The target was a bacterial uroporphyrin-III C-methyltransferase, or possibly one domain of it. Its site was a largely charged surface of helices, loops and a strand, and the binder was a helical miniprotein of 66 residues. All complexes described here were modelled, and the binding outcomes were predicted from them rather than measured.

Target sequence: MSALTISLERVHDLLDDDGPADGERRVLVDRLWPRGVKKERLVHDEWDKDVAPSSELRKAFHGGELDFEEFSARYRRELEEGEAAQALLDRAEEDGAGTLVLLFAAKDVEHNHAQVLQEVLQELAG

Starting binder sequence: GLSERERAALERRIEELLAELDRLYQQLRQAQERYSSDPGKRPEYQAAKQRIYAMHRRIAAVEAQL

A model of the two together, with the target as the first chain:
């Protein structure tokens, strides 16, 4: 297979869009459905809750108990100890995607779990 | 422009389509699982994807009437 491009897109930037371009696979990687986003307005190929941070980790980060560096280290460990990240790549390859678009709702586009996941997936795809 | 009766009918229609959209996503997940076990299931998997995209368009068209 050709190299897979892994990109990030904030959910709110895609509302009212016509859906995935040819070769794109859109996967929502939040554990909870994004607040304020109607399901019919977000065309996606999969909602992958298994790849999202654990509920415990998500609550600790959003509750302010962890800074982003601590969160990132723990989330990376969750991904490395489980199979969810590899399974996500495998499904993208089965779909024949050239681009895996990770959808996320976080307002902070520079410090969010999708960036950590993108890095892990890029390392795994290699 | 819409009467209350007309608006209520469209809102009921949207609720019905949203329930069907949920079912279509469940079917897509199942179709992908079957395709993962059987390469001959690719056409069924691709058809399931197209139903999702079409349903999003149908709901958007009904919502536009409100």
């Amino acid at each position: 297979m050709s190299a897979l491009t892994i990109s990030l897109e904030r959910v709110h930037d895609l509302l009212d869009d016509d859906g995935p371009a040819d070769g794109e696979r859109r996967v929502l990687v939040d554990r909870l459905w994004p607040r304020g986003v109607k399901k019919e307005r977000l065309v996606h190929d999969e909602w992958d809750k298994d790849v999202a941070p654990s509920s415990e980790l998500r609550k600790a980060f959003h509750g302010g108990e962890l800074d982003f560096e601590e969160f990132s280290a723990r989330y990376r460990r969750e991904l490395e100890e489980g199979e969810a990240a590899q399974a996500l790549l495998d499904r993208a390859e089965e779909d024949g995607a050239g681009t895996l678009v990770l959808l996320f709702a976080a307002k902070d586009v520079e410090h969010n779990h999708a960036q950590v996941l993108q890095e892990v997936l890029q390392e795994l795809a290699g | 422009g819409l009467s209350e009766r007309e608006r209520a009918a469209l809102e009921r229609r949207i609720e019905e389509l949203l329930a069907e959209l949920d079912r279509l996503y469940q079917q897509l997940r199942q179709a992908q699982e079957r395709y993962s076990s059987d390469p001959g299931k690719r056409p069924e998997y691709q058809a399931a994807k197209q139903r999702i995209y079409a349903m999003h368009r149908r709901i958007a068209a009904v919502e536009a009437q409100l």

Two binder helices lay across the site. One end of the interface met the target's Lys39 and Glu40, the middle covered its Val43, His44 and Asp45, and the other end reached its Arg25, Arg91, Glu94 and Asp95. Each mutant was compared with the reference, meaning the best design up to that point, initially the starting binder.

In the computational screen, Y45F was predicted to weaken binding greatly. Tyr45, on the binder's second helix, had hydrogen-bonded to the target's Arg25 and Asp95 while resting against the latter. Phenylalanine lacks the hydroxyl for those bonds, which may have mattered in this background, although the mutant could not be placed reliably on the target.

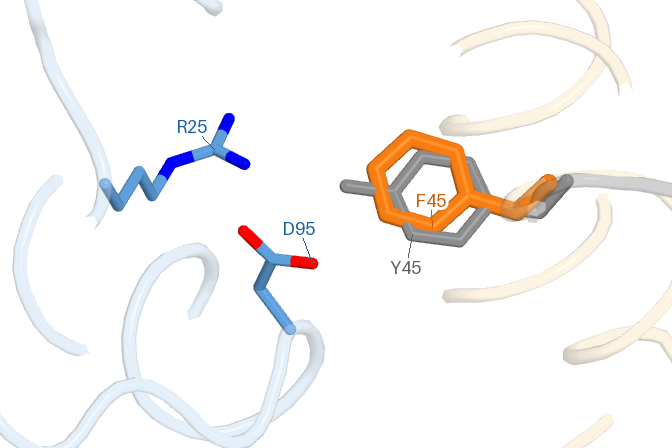
Y45F overlaid on the reference pose, with the old side chain in gray, the new one in orange, and target residues Arg25 and Asp95 in blue. The close-ups each come from a single predicted structure, whose polar contacts are dashed; a bond that most other predictions lack is treated as absent in the text.

The expectation for L18H with K49A was weaker binding. The binder's Leu18 had lain against target Glu40, and its Lys49 had formed a salt bridge with target Asp95. Alanine cannot keep that bridge, but with two replacements and an uncertain pose, neither could be singled out.

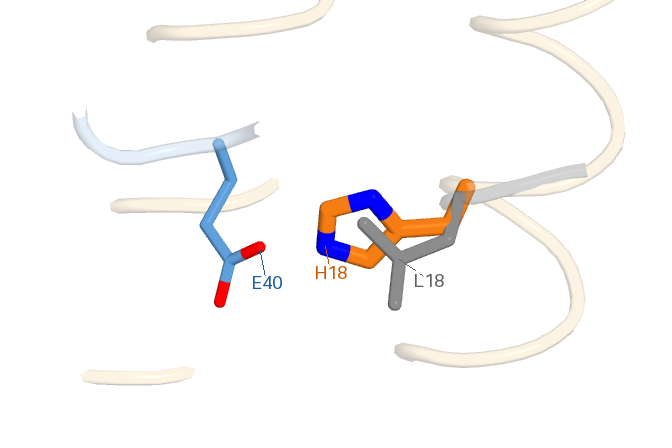
L18H overlaid on the reference pose, beside target Glu40.

The binder with S36Y was expected to bind less avidly than the reference. Ser36, on its first helix, had hydrogen-bonded to target Glu94. Tyrosine carries its hydroxyl much farther from the backbone and perhaps overshot that partner, though no dependable model emerged to show it.

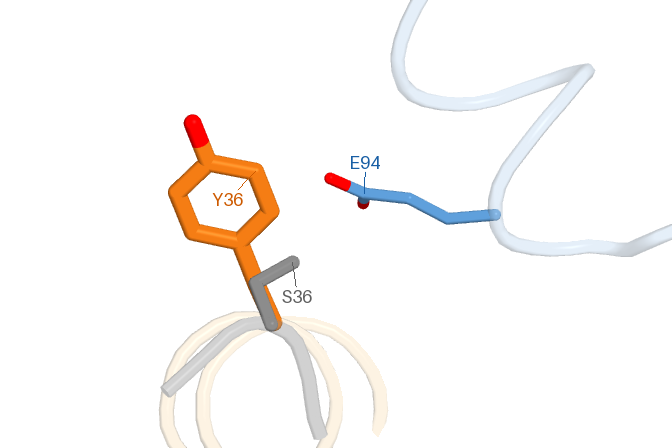
S36Y beside target Glu94.

Following Q32S, the binder was predicted to hold the target less tightly. Its Gln32 had hydrogen-bonded to target Arg25 and leaned on target Arg91. The new contacts were unresolved, but serine was probably too short to do both jobs.

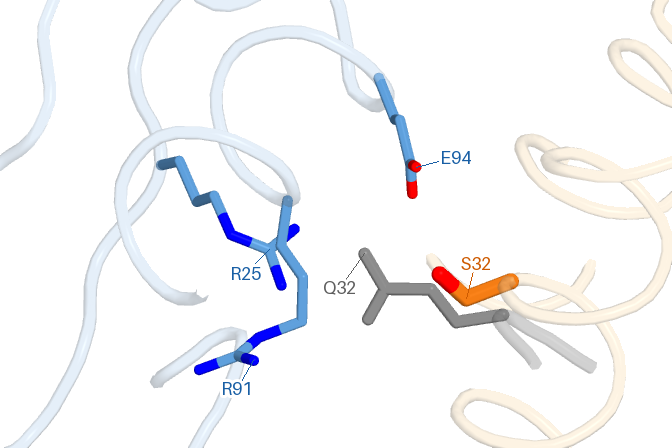
Q32S with target Arg25, Arg91 and Glu94.

Predicted engagement of the target by the mutant carrying K49R and H56M waned sharply. The binder's His56 had hydrogen-bonded to the backbone of target Glu40 and nestled against that residue and Val43. Methionine offers no equivalent bond, while arginine keeps the charge that Lys49 presented to target Asp95 but alters its shape. Either replacement could have contributed, and the complex was too uncertain to separate them.

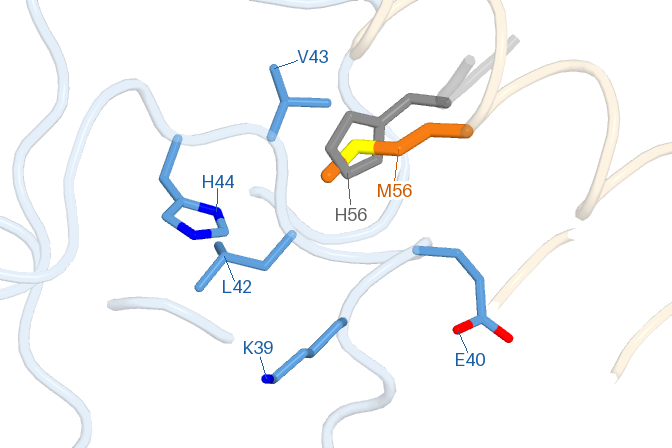
H56M with target Lys39, Glu40, Leu42, Val43 and His44.

In the screen, D22G was predicted to weaken binding. It removed the binder carboxylate that had paired with target Lys39, and glycine also tends to destabilize a helix. Both were plausible costs, although the mutant's position on the target remained unclear.

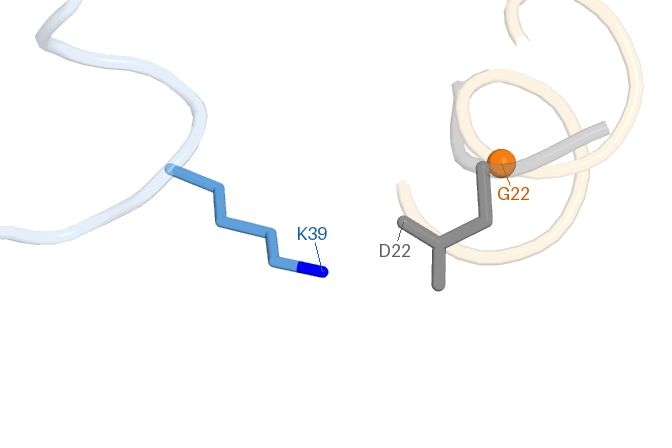
D22G overlaid on the reference pose, beside target Lys39.

The computed estimate was that Y25F weakened binding. The binder's Tyr25 had rested on target His44 and hydrogen-bonded to both its backbone and its side chain. No trustworthy pose was obtained, but since only the hydroxyl was removed, the ring alone appeared insufficient.

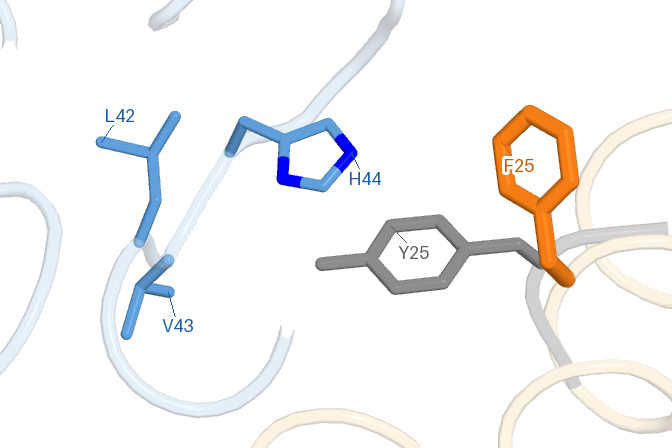
Y25F overlaid on the reference pose, with target Leu42, Val43 and His44.

With H56W, the binder was expected to bind far less avidly than the reference. Tryptophan can donate a hydrogen bond, as histidine can, but its larger ring may not have fitted against target Glu40 and Val43 in a way that preserved the backbone bond. The modelling did not settle on an arrangement.

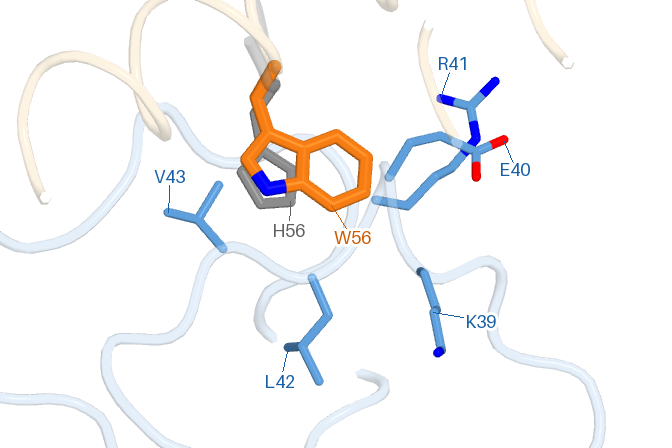
H56W overlaid on the reference pose, with target residues Lys39 through Val43.

After Q32S and E63S together, the binder was predicted to attach less tightly. Its Glu63 had sat against target Glu40, bringing two negative charges close, and serine would remove that repulsion. Any relief apparently failed to offset the shortening of Gln32, already unfavorable alone. The mutant's own contacts could not be assigned.

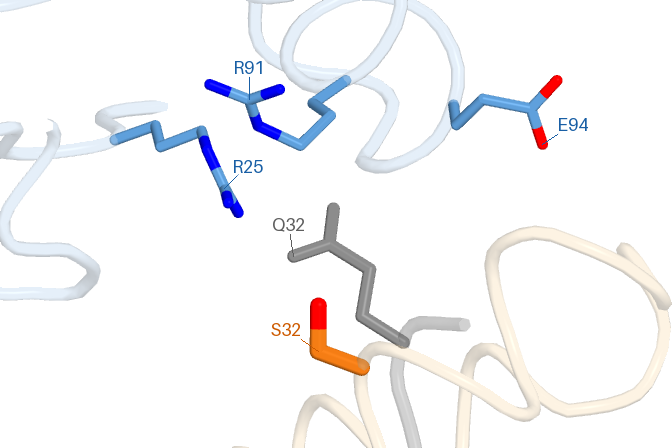
Q32S in the double mutant, with target Arg25, Arg91 and Glu94.

Modelled engagement by the mutant combining D22E and Y25Q declined. Glutamate retained the charge that had paired with target Lys39, on a longer side chain, while glutamine gave up the ring that had covered target His44. Without a well-defined complex, their contributions could not be divided.

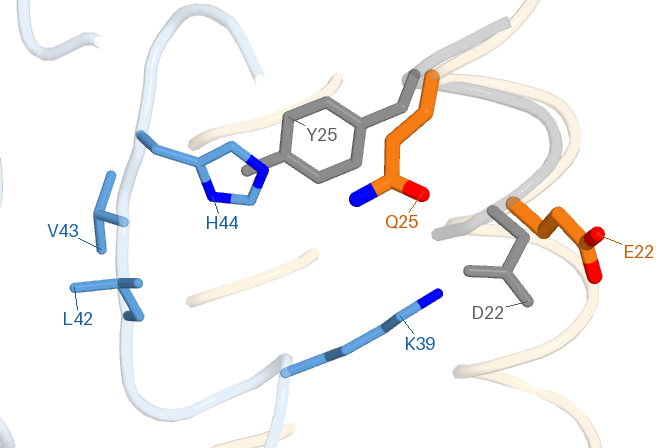
Y25Q and D22E overlaid on the reference pose, with target Lys39, Leu42, Val43 and His44.

Screened alone, Y25Q was predicted to weaken binding, so the starting binder remained the reference. The pose was again doubtful. Taken with Y25F, the result suggested that target His44 was best served by a ring and a hydrogen-bonding group together.

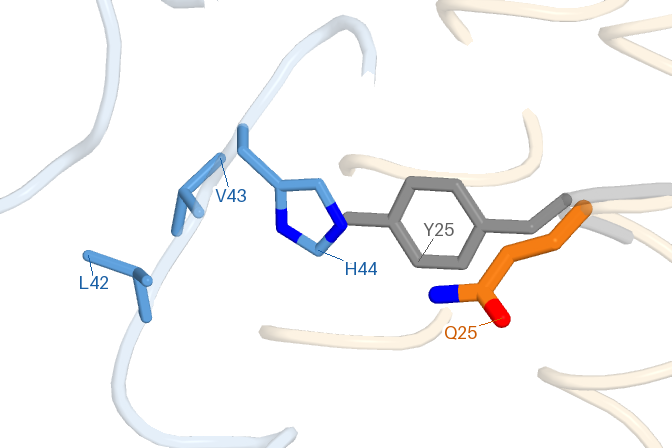
Y25Q overlaid on the reference pose, with target Leu42, Val43 and His44.

The expectation for E63R was much stronger binding, and this mutant became the reference. Where the binder's Glu63 had confronted target Glu40 with a like charge, Arg63 formed a salt bridge. Turning repulsion into attraction probably explained the gain. It seemed to outweigh two costs: Arg63 approached the positive target Lys38, and binder Asp22 lost its bridge to target Lys39.

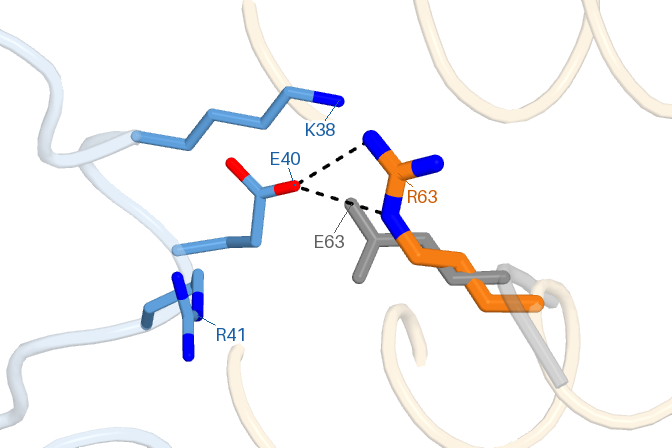
E63R with target Lys38, Glu40 and Arg41.

The binder with Y45R added was expected to bind less avidly than the new reference. Arg45 made a salt bridge with target Asp95 but gave up tyrosine's hydrogen bond to target Arg25. The binder's Tyr35 and Ser36 also lost their contacts with target Glu94, and its Lys49 came near the like-charged target Arg25. The bridge and some new packing nearby apparently did not repay this disruption.

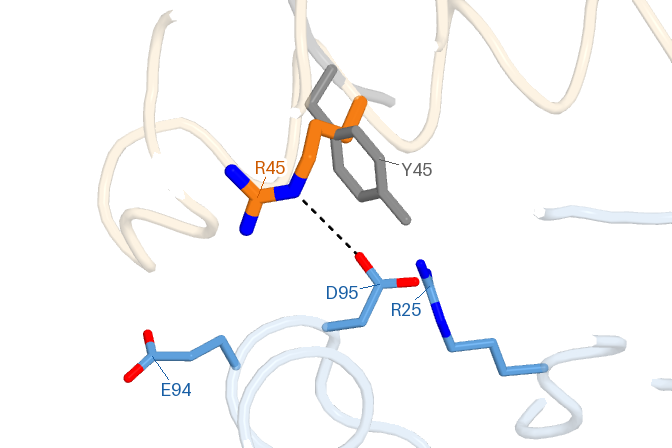
Y45R with target Arg25, Glu94 and Asp95.

Following L18A, the binder was predicted to bind more tightly, and the replacement was carried forward with E63R. Ala18 still touched target Glu40, as leucine had. The contacts changed instead at binder Arg63, which gained a salt bridge with target Asp16 and no longer lay near target Lys38. The smaller side chain may have let this end of the interface settle more favorably.

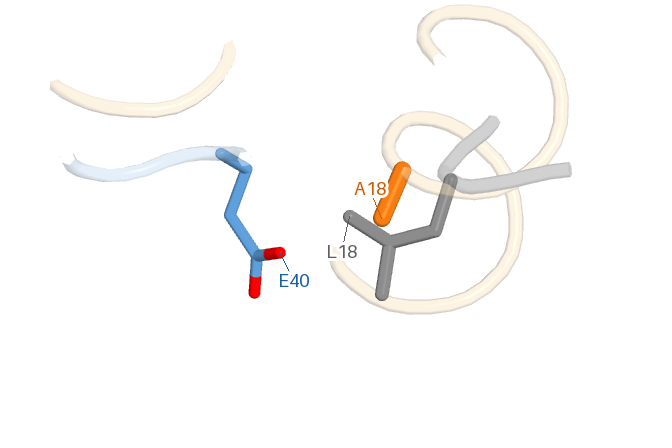
L18A beside target Glu40.

Predicted engagement by the mutant adding Y45F and I52V intensified, and both replacements entered the reference. Phe45 kept tyrosine's packing against target Asp95 but lost the hydrogen bond to target Arg25, while Val52, like isoleucine before it, only grazed target His44. These contacts did not explain the gain. Y45F alone had fared very poorly in the starting binder, so its effect seemed to depend on I52V, on the earlier replacements, or on both.

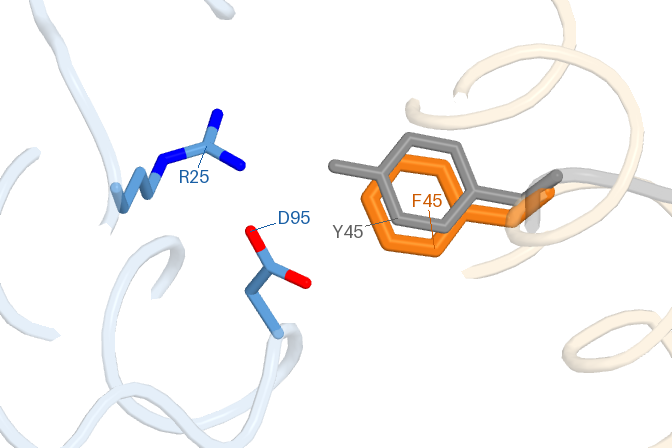
Y45F with target Arg25 and Asp95.

In the screen, L28R with S36H was predicted to weaken binding greatly, and neither was kept. The binder's Leu28 had scarcely reached target Asp45, whereas Arg28 pressed against it and hydrogen-bonded to the target backbone at His44 and Asp45. Binder His36 preserved serine's bond to target Glu94 and added packing. However, binder Tyr25 lost both bonds to target His44, and binder Gln32 lost its bond to target Arg25. The new contacts seemed to have displaced more valuable ones, though neither replacement was tested alone.

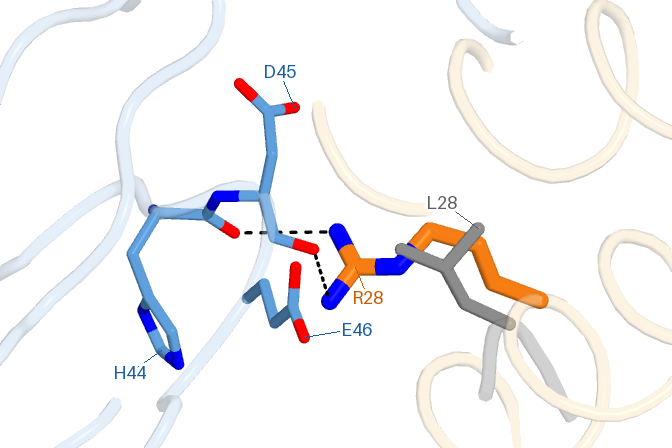
L28R with target His44, Asp45 and Glu46.

The best design of the series therefore carried L18A, Y45F, I52V and E63R. Its interface was modelled with confidence, and its predicted binding was far better than that of the starting binder.

Final binder sequence: GLSERERAALERRIEELAAELDRLYQQLRQAQERYSSDPGKRPEFQAAKQRVYAMHRRIAAVRAQL

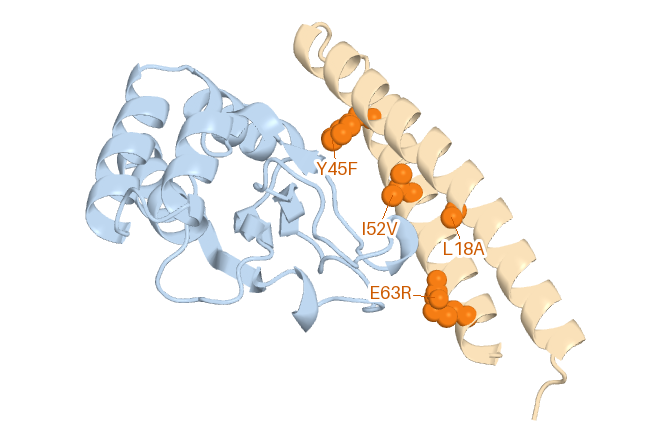
The final complex, with the target in pale blue, the binder in pale orange, and side chains that differ from the start as orange spheres.

Overall, the predictions favored a binder that met target Glu40 with arginine at position 63 rather than an acid, and with a small alanine at position 18. In the middle, they favored tyrosine at position 25 for packing and hydrogen bonding with target His44, and histidine at position 56 for the backbone of target Glu40. The binder's Leu21, Tyr53 and Ile59 supplied further packing but were never varied.

At the other end, the preferred binder offered Gln32 to target Arg25 and Arg91, Tyr35 and a compact Ser36 to target Glu94, and Lys49 and an aromatic ring at position 45 to target Asp95, with the need for that ring's hydroxyl apparently depending on context. The predictions discouraged shortening position 32, placing bulkier side chains at 36 or 56, and adding arginines whose new contacts came with the loss of existing hydrogen bonds.